# Fitting a nanobody to a HEPN domain

How does a binder grip a surface where aromatic rings lie beside positive charges? The rings offer nonpolar packing, but lysine and arginine are costly to bury without a polar partner. That was the problem posed by a site of helices and loops on our target, a HEPN domain-containing protein.

The target sequence: MREEILLYLDRAKKFRRNAEFNFRNNDYDLAMFHIEMAMQLLIKAKLLHLKGYFEKTYSLRKLLSELEDVEGVNDFMKKYRVVLRNLERAYITSRYYFEEFFEDEVEEAFKALSELEEILWRE

The starting nanobody: EVQLVESGGGLVQAGESLRLSCAASGSLFSDAVMGWYRQPPGKQREGVAAITSDGEAYYAESVKGRFAISKANAKNTVYLQMNSLRPEDTAVYYCKVLDGLDDYWGQGTQVTVSS

In silico complex, binder last:
């Protein structure tokens, strides 16, 4: 496994831990932002592993569309379509304080993050 | 590597207008989010406006109705039209591009609004 891939996976774990801290403190916008960053890293690491490159984008849905051949990815995208859209919006809006997010949205985003990690990185 | 070059800053009187521009050199994906931050004297950096590739614009409440962001996709250039300027708009204005995990910043351009 390339050193870059391991770095991205380590960063994803750190962003997840930051999101968990944000959630416990009712900072739901920051939690969503950090979950989006963690999810981006998991997907980009998988793209590096399988293809050696990834598109430079914040869009989780665009990145996942490049992994359609991976078992479970298409079903994941259908299941979490709304969660993915909300995470992509949080990437933008949490930096400008334009939108609020709610506890249940963050809970669903954590479920999606965990499920995606198992889909992409289980052995 | 992407580099951002801002222009259009300067000294103006309250009530006047300025137009900032930011040109990106290098490769960006077409769905990059482009926007502006500012740092007022002695204050923390704050977001001003952002625009998505499909033209959806976002504004901080303090500038809504006075500032307008626009984008020329063919030129990888974002513009900030600043109308009805106030002394509190005095700041260094930074172009910022959000492109996945990569954030690109310009060097900043000074805007000074005198009373």
């Amino acid at each position: 496994m390339r050193e870059e891939i391991l770095l991205y996976l380590d960063r994803a774990k750190k962003f997840r831990r930051n999101a968990e801290f944000n959630f416990r403190n009712n900072d739901y916008d920051l939690a969503m932002f950090h979950i989006e960053m963690a999810m981006q890293l998991l997907i980009k690491a998988k793209l590096l592993h399988l293809k050696g490159y990834f598109e430079k984008t914040y869009s989780l849905r665009k990145l996942l569309s490049e992994l359609e051949d991976v078992e479970g990815v298409n079903d994941f995208m259908k299941k979490y379509r709304v969660v993915l859209r909300n995470l992509e919006r949080a990437y933008i809006t949490s930096r400008y304080y334009f939108e609020e997010f709610f506890e249940d949205e963050v809970e669903e985003a954590f479920k999606a993050l965990s499920e995606l990690e198992e889909i992409l990185w289980r052995e | 590597e992407v580099q951002l070059v801002e222009s259009g800053g300067g000294l103006v009187q309250a009530g006047e207008s300025l137009r900032l521009s930011c040109a990106a050199s290098g490769s960006l994906f077409s769905d990059a989010v482009m926007g502006w931050y500012r740092q007022p004297p002695g204050k923390q950096r704050e977001g001003v406006a952002a625009i998505t590739s499909d033209g959806e614009a976002y504004y901080a409440e303090s500038v809504k109705g006075r500032f307008a962001i626009s984008k020329a996709n063919a030129k990888n250039t974002v513009y900030l039209q600043m109308n009805s300027l106030r002394p509190e708009d005095t700041a260094v204005y930074y172009c910022k591009v959000l492109d996945g995990l990569d954030d690109y910043w310009g060097q900043g351009t000074q805007v000074t609004v005198s009373s």

Every structure and binding outcome here was computed, and none was measured. Numbering runs sequentially along each chain, without an antibody scheme. All substitutions were in the binder, and each mutant was built from and compared with the best design so far, the reference.

## Mutant 1

Once p.Val33Leu + p.Leu101Trp was introduced, the nanobody was predicted to bind more loosely. Val33 in CDR1 had rested against target Tyr58 and Ile92, and Leu101 in CDR3 against target Met37 and Gln40. Both side chains grew, so crowding was plausible, but the mutant yielded no reliable structure to check.

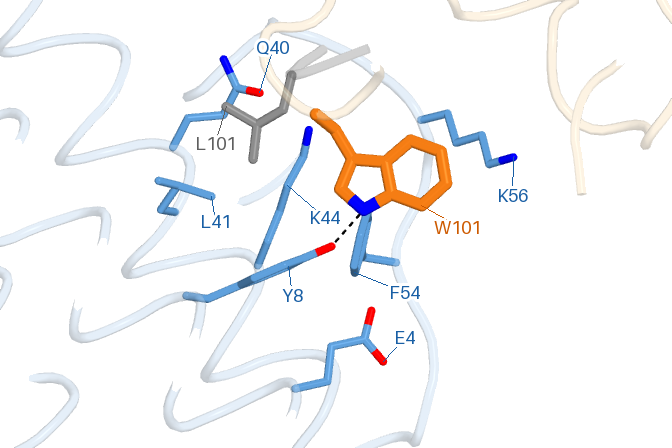
The p.Leu101Trp substitution, with the old side chain gray, the new one orange, and target residues including Tyr8, Gln40 and Leu41 blue. The close-ups each come from a single predicted structure, whose polar contacts are dashed; only those that persist from model to model count as bonds in the text.

## Mutant 2

What happened with p.Glu56Tyr + p.Asp103Tyr was that predicted binding went down. Glu56 in CDR2 and Asp103 in CDR3 had formed salt bridges with target Arg89 and Arg95, respectively. The tyrosines could not be placed with confidence, but losing both negative charges was a likely cost.

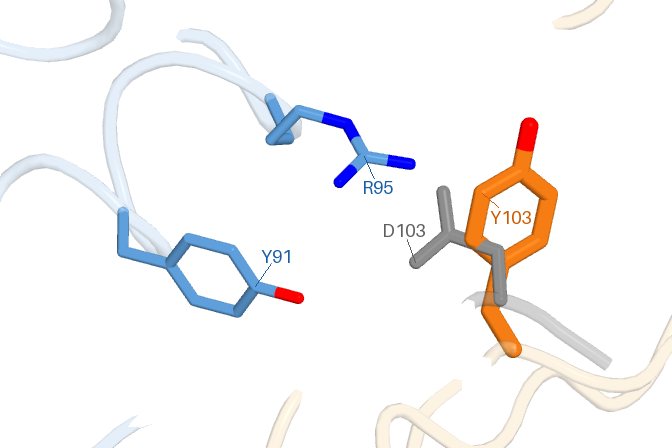
The p.Asp103Tyr substitution beside target Tyr91 and Arg95.

## Mutant 3

The model suggested that p.Gly100Ala + p.Tyr104Ser left affinity about where it was. In CDR3, Ala100 kept glycine's backbone hydrogen bond to target Tyr91, added one to Gln40, and packed against target Met37, Gln40 and Leu41. Ser104 lost tyrosine's glancing contact with target Lys56.

The binder also shifted. Its Asp99 gained a salt bridge to target Lys44, but packing was lost elsewhere, including that of framework Tyr37 on target Tyr96. Gains and losses may have cancelled, and the starting design remained the reference.

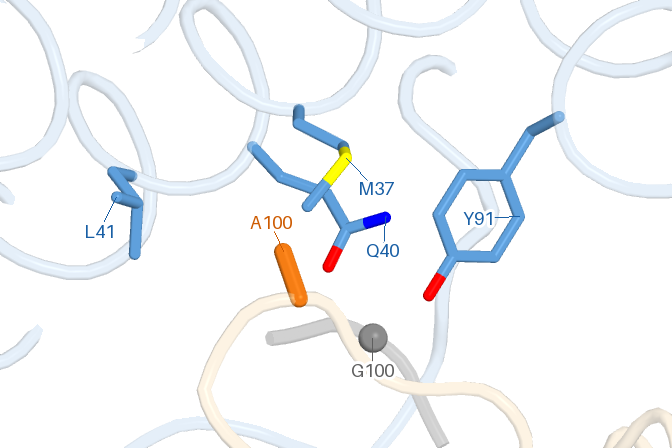
The p.Gly100Ala substitution near target Met37, Gln40, Leu41 and Tyr91, with the old binder laid onto the new pose.

## Mutant 4

Note that p.Asp31Gln + p.Ala50Ile was expected to weaken the complex. Asp31 in CDR1 had hydrogen-bonded to target Thr57, while Ala50 in CDR2 lay against target Tyr96. Either replacement may have been too long, though no dependable arrangement emerged to show it.

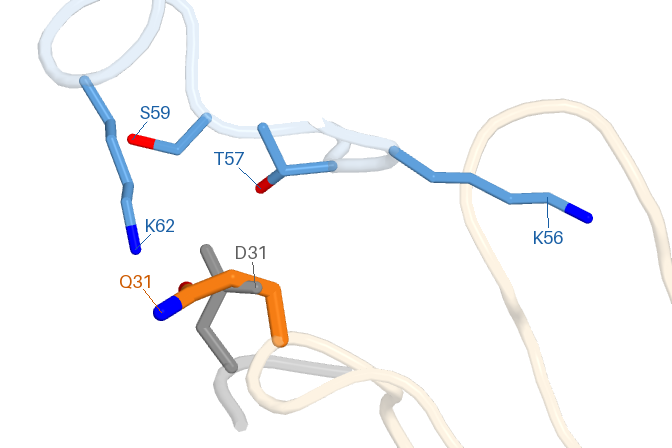
The p.Asp31Gln substitution beside target Lys56 and Thr57.

## Mutant 5

Against the target, p.Asp99Tyr + p.Asp102Tyr was predicted to perform worse than the reference. In CDR3, Asp102 had paired with target Lys56, and Asp99 had grazed that lysine and target Tyr91. The new geometry was uncertain, but replacing two small acids with neutral rings presumably deprived the lysine of its countercharge.

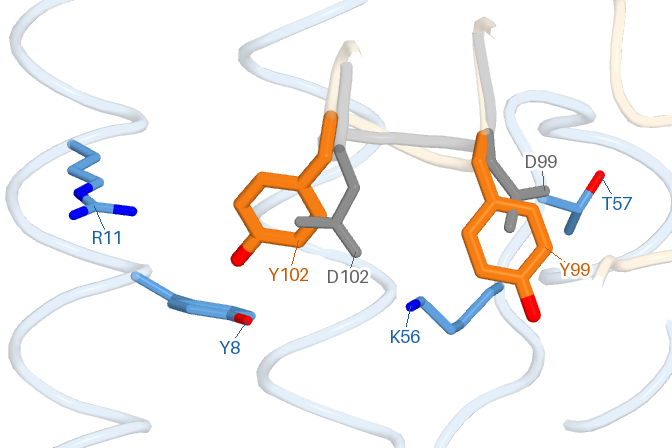
The p.Asp99Tyr + p.Asp102Tyr mutant laid onto the earlier pose, near target Tyr8, Arg11, Lys56 and Thr57.

## Mutant 6

When p.Phe29Val + p.Lys96Arg + p.Leu98Pro was modeled, the complex was destabilized. Phe29 in CDR1 had leaned on target Lys56. In CDR3, Lys96 had brushed target Arg95, and Leu98 had packed against target Tyr91 and Arg95. Proline may have distorted the loop, but with three changes and no trustworthy pose, the cause stayed open.

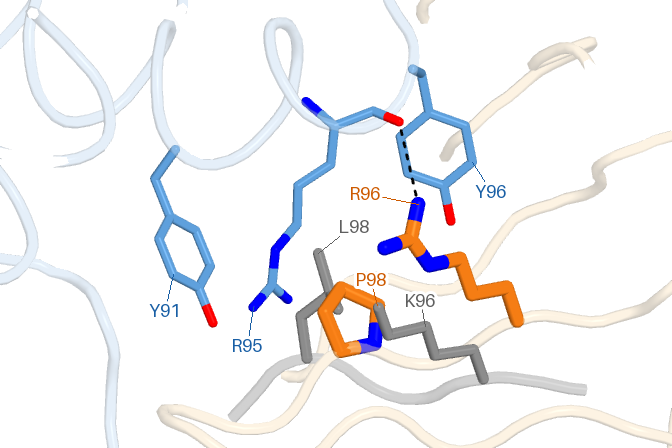
The p.Lys96Arg + p.Leu98Pro substitutions near target Tyr91, Arg95 and Tyr96.

## Mutant 7

With p.Glu56Asp + p.Gly100Leu in place, the predicted grip loosened. The new contacts were unresolved. Aspartate kept the charge that had paired with target Arg89 but perhaps lacked the reach. Leucine may have overfilled the space beside target Tyr91, where glycine and alanine had both made a backbone hydrogen bond.

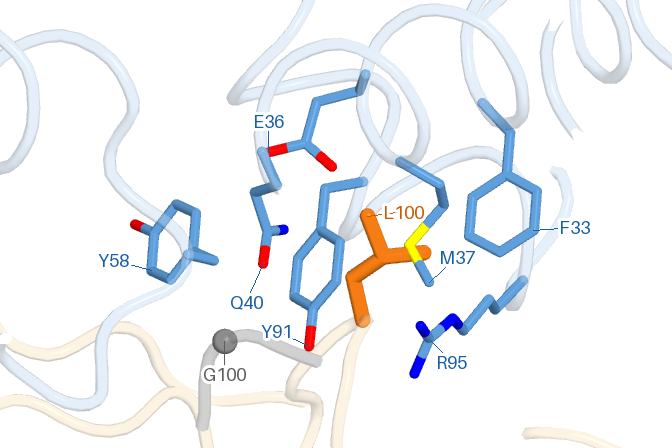
The p.Gly100Leu substitution laid onto the earlier pose, near target Met37, Gln40 and Tyr91.

## Mutant 8

What did p.Val33Met + p.Gly35Pro + p.Glu56Ser do to predicted binding? It lowered it. Serine removed the charge facing target Arg89, methionine lengthened the side chain facing target Tyr58 and Ile92, and proline replaced a CDR1 glycine that had skimmed target Tyr96. Any of these could have hurt, and no clear pose distinguished them.

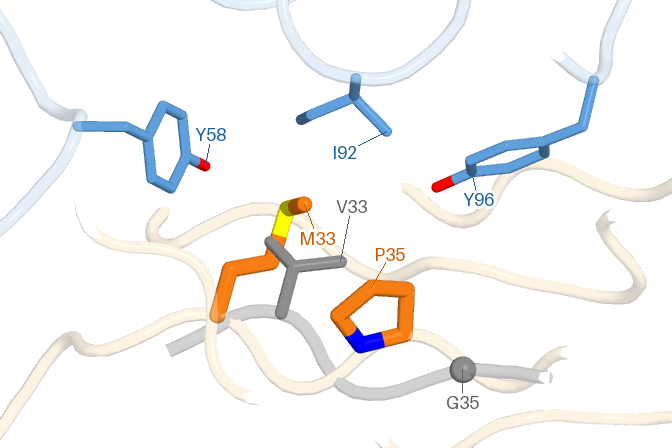
The p.Val33Met + p.Gly35Pro substitutions near target Tyr58, Ile92 and Tyr96.

## Mutant 9

The model suggested that p.Phe29Leu + p.Gly100Asn + p.Leu101Lys left affinity lower than before. The ring against target Lys56 was gone, and the CDR3 stretch facing target Tyr91, Met37 and Gln40 became more polar. Placement was uncertain, but lysine would probably pay a price for shedding water where leucine had packed.

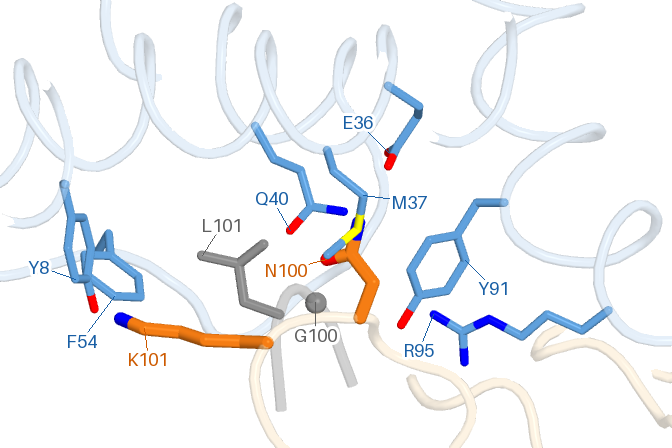
The p.Gly100Asn + p.Leu101Lys substitutions laid onto the earlier pose, near target Met37, Gln40 and Tyr91.

## Mutant 10

Note that p.Phe29Leu + p.Ala50Leu was expected to weaken binding. Leucines replaced the ring on target Lys56 and the methyl group on target Tyr96, and no convincing complex emerged. Like isoleucine earlier, leucine may have been too large at binder position 50, although neither was tested alone.

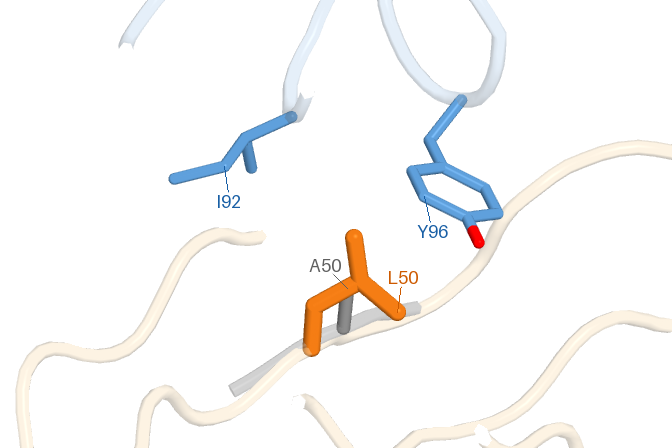
The p.Ala50Leu substitution beside target Ile92 and Tyr96.

## Mutant 11

Against the target, p.Phe29Ser + p.Asp31Ser + p.Asp99Gln was predicted to perform far better than the reference. In CDR1, Ser29 traded phenylalanine's packing for a hydrogen bond to the backbone of target Lys56, while Ser31 preserved both the hydrogen bond and the packing with target Thr57. In CDR3, Gln99 gained a backbone hydrogen bond to target Tyr91, and Leu101 reached target Tyr8.

Small hydroxyl-bearing side chains may have let CDR1 settle more comfortably against this target loop, though no substitution was isolated. All three went into the new reference.

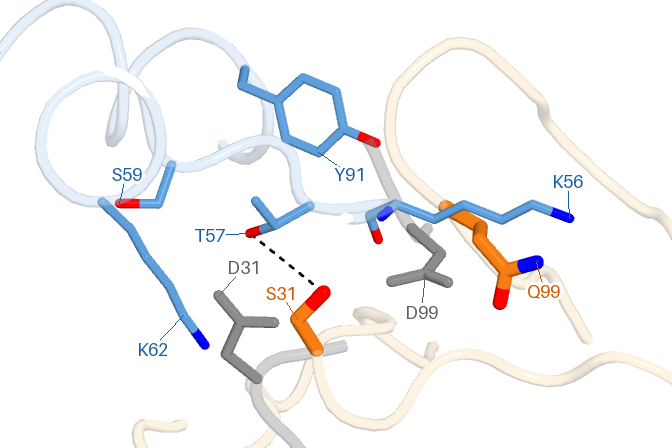
The p.Asp31Ser + p.Asp99Gln substitutions near target Lys56, Thr57 and Tyr91.

## Mutant 12

When p.Tyr59Asp + p.Gln99Asp was modeled, the complex was stabilized. The restored Asp99 kept the backbone hydrogen bond to target Tyr91 and added packing and a salt bridge with target Lys56. That lysine also gained a salt bridge from binder Asp102 and a hydrogen bond from binder Tyr104.

Position 59 in CDR2 only grazed target Phe98 before and after, while framework Ala60 lost its packing there. Charge pairing around the lysine seemed the likelier explanation, which also hinted that glutamine had not driven the previous gain. Both substitutions were carried forward.

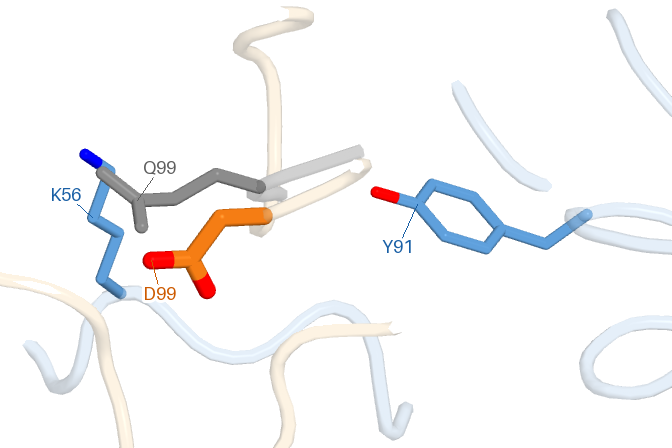
The p.Gln99Asp substitution beside target Lys56 and Tyr91.

## Mutant 13

Once p.Ala50Val + p.Asp103Glu was introduced, the nanobody was predicted to bind more tightly. Where alanine had touched only target Tyr96, Val50 also reached target Ile92 and Phe98, and those two residues gained packing from binder Thr52 and Ala60, respectively. Glu103 kept the salt bridge to target Arg95.

Some CDR3 contacts lapsed, including the hydrogen bonds from Asp99 to target Tyr91 and from Tyr104 to target Lys56. Still, valine plausibly filled a nonpolar hollow too small for leucine or isoleucine. This double mutant became the reference.

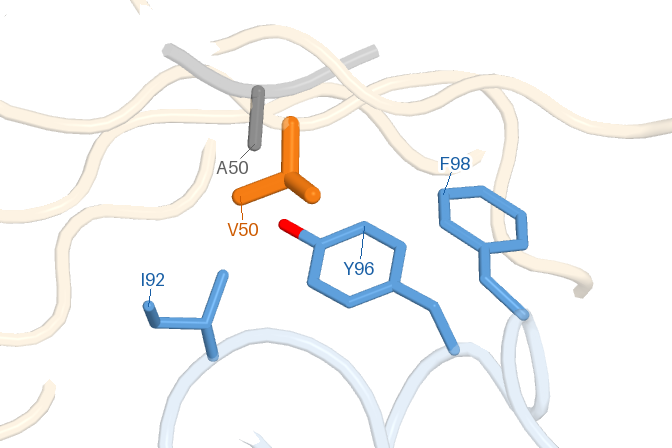
The p.Ala50Val substitution among target Ile92, Tyr96 and Phe98.

## Mutant 14

What happened with p.Val50Ala + p.Ser53Asn was that predicted binding fell sharply. Ser53 in CDR2 had made no lasting contact, whereas Val50 had touched target Ile92, Tyr96 and Phe98. Lost packing was the natural suspect, although without a reliable pose the asparagine could not be cleared.

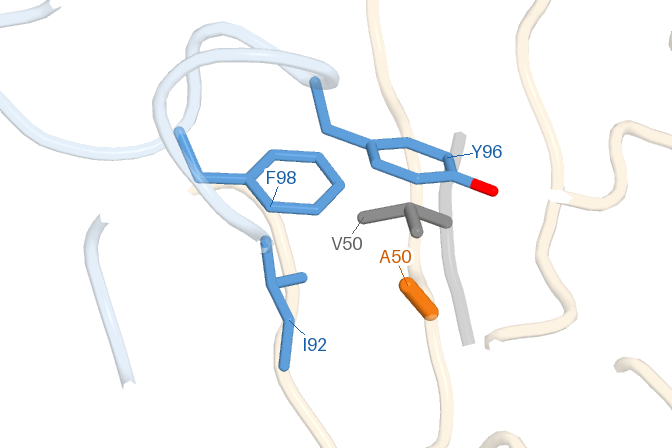
The p.Val50Ala substitution among target Ile92, Tyr96 and Phe98.

## Mutant 15

The model suggested that p.Asp99Trp + p.Leu101Tyr left affinity far lower than before. Trp99 lay against target Lys56 and hydrogen-bonded to its backbone, but the salt bridge was gone. Leu101 had nestled among target Tyr8, Met37, Gln40, Leu41 and Lys44; tyrosine retained only Met37 and Gln40, adding a hydrogen bond to the latter. Apparently the new hydrogen bonds did not repay the lost charge pairing and fit.

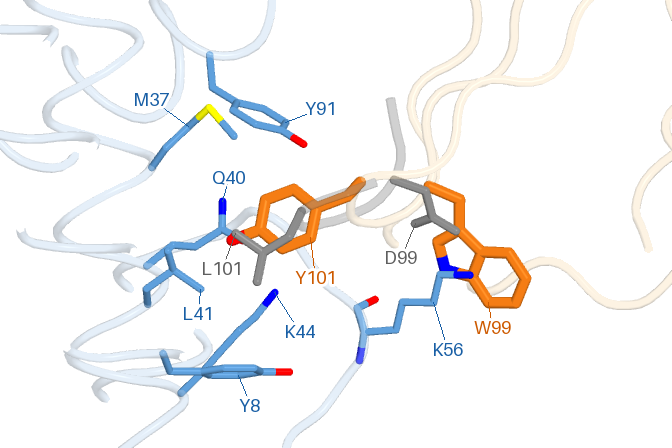
The p.Asp99Trp + p.Leu101Tyr substitutions near target Met37, Gln40 and Lys56.

## Mutant 16

Note that p.Ser31Val + p.Tyr104Trp was expected to weaken the complex greatly. Ser31 had hydrogen-bonded to target Thr57, which valine's side chain could not do, while Tyr104 had scarcely met target Lys56. The pose was unresolved, so either the missing hydroxyl or the larger ring might have been responsible.

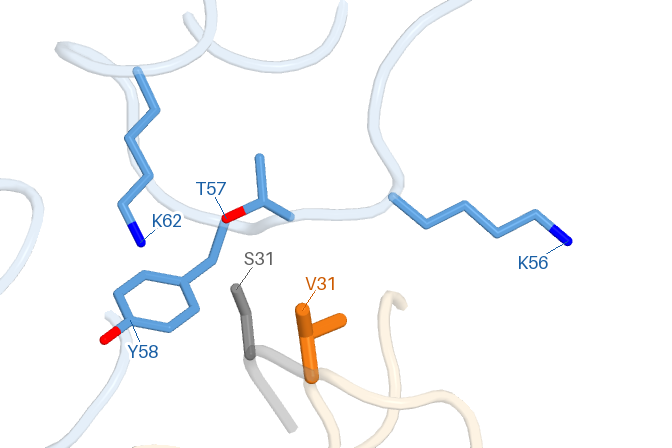
The p.Ser31Val substitution beside target Thr57 and Tyr58.

## Mutant 17

Against the target, p.Ser29Asn + p.Asp59Glu + p.Leu98Pro was predicted to perform far worse than the reference. Ser29 had rested on target Lys56, Asp59 had brushed target Phe98, and Leu98 had packed against target Phe33 and Tyr91. No credible structure emerged, but this second loss involving Pro98 was consistent with a distorted CDR3.

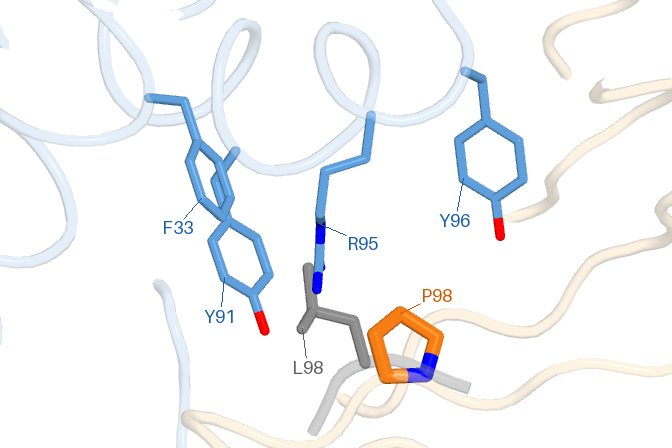
The p.Leu98Pro substitution near target Phe33, Tyr91 and Arg95.

## Mutant 18

When p.Ser29Leu + p.Leu98Ile was modeled, the complex was strongly destabilized. Leucine added nonpolar bulk where serine had met target Lys56, and isoleucine moved the branch point of the side chain facing target Phe33 and Tyr91. Either shape may have fitted poorly, but the new contacts could not be established.

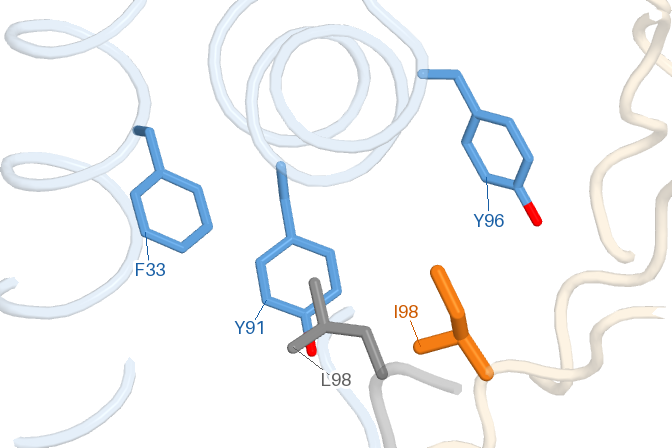
The p.Leu98Ile substitution near target Phe33, Tyr91 and Tyr96.

## Mutant 19

With p.Ser31Asn + p.Tyr104Lys in place, the nanobody was predicted to bind far more loosely. Where serine had hydrogen-bonded to target Thr57, Asn31 bonded to the backbone of target Thr57 and Tyr58 and made a backbone hydrogen bond to target Tyr91. Lys104 found no steady partner.

The binder shifted, gaining a salt bridge from its Asp54 to target Lys62, but its Ser29 and Val33 lost their packing on target Lys56 and Ile92. That displacement, or added positive charge near target Lys56, may have mattered, though the contacts did not clearly explain so large a loss.

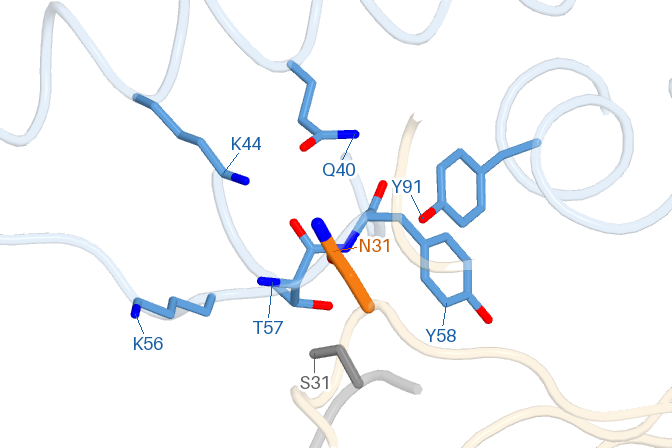
The p.Ser31Asn substitution near target Thr57, Tyr58 and Tyr91, with the old binder laid onto the new pose.

## What this target wants from a binder

The best design was mutant 13, which had a confidently modeled interface and was predicted to bind far better than the start. It carried p.Phe29Ser + p.Asp31Ser + p.Ala50Val + p.Tyr59Asp + p.Asp103Glu.

Its sequence: EVQLVESGGGLVQAGESLRLSCAASGSLSSSAVMGWYRQPPGKQREGVAVITSDGEAYDAESVKGRFAISKANAKNTVYLQMNSLRPEDTAVYYCKVLDGLDEYWGQGTQVTVSS

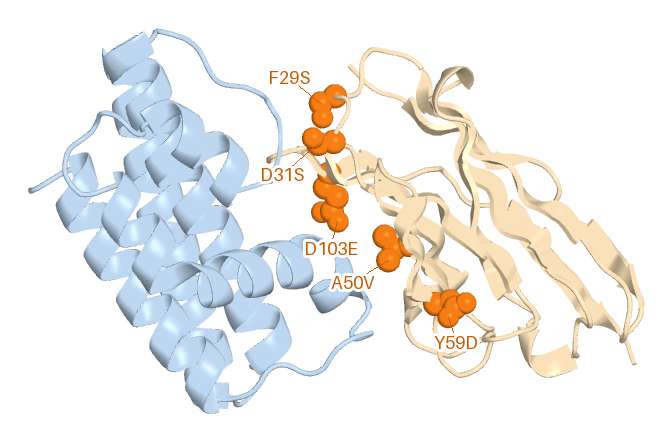
The final complex, with the target pale blue, the binder pale orange, and side chains that differ from the start as orange spheres.

The predictions favored acidic partners for the target's positive charges: binder Glu56 for Arg89, binder Asp99 and Asp102 for Lys56, and binder Glu103 for Arg95. Against the target loop from Lys56 to Tyr58, they favored small serines at binder positions 29 and 31.

For packing, they favored moderately sized aliphatic side chains. Binder Val33 and Val50 covered the patch around target Ile92, Leu98 met target Phe33 and Tyr91, and Leu101 sat among the helical residues around target Met37. The binder's Tyr37 and Tyr58 added aromatic contacts but were never varied, and its position 100 accommodated glycine or alanine.

The changes to avoid were large aromatics in place of the acids or Leu101, anything bigger than valine at 33 or 50, bulk at 31 or 100, and proline at 35 or 98. Because substitutions always came in groups, each preference remained an inference. Taken together, the predictions favored paired charges and closely fitted side chains over added bulk.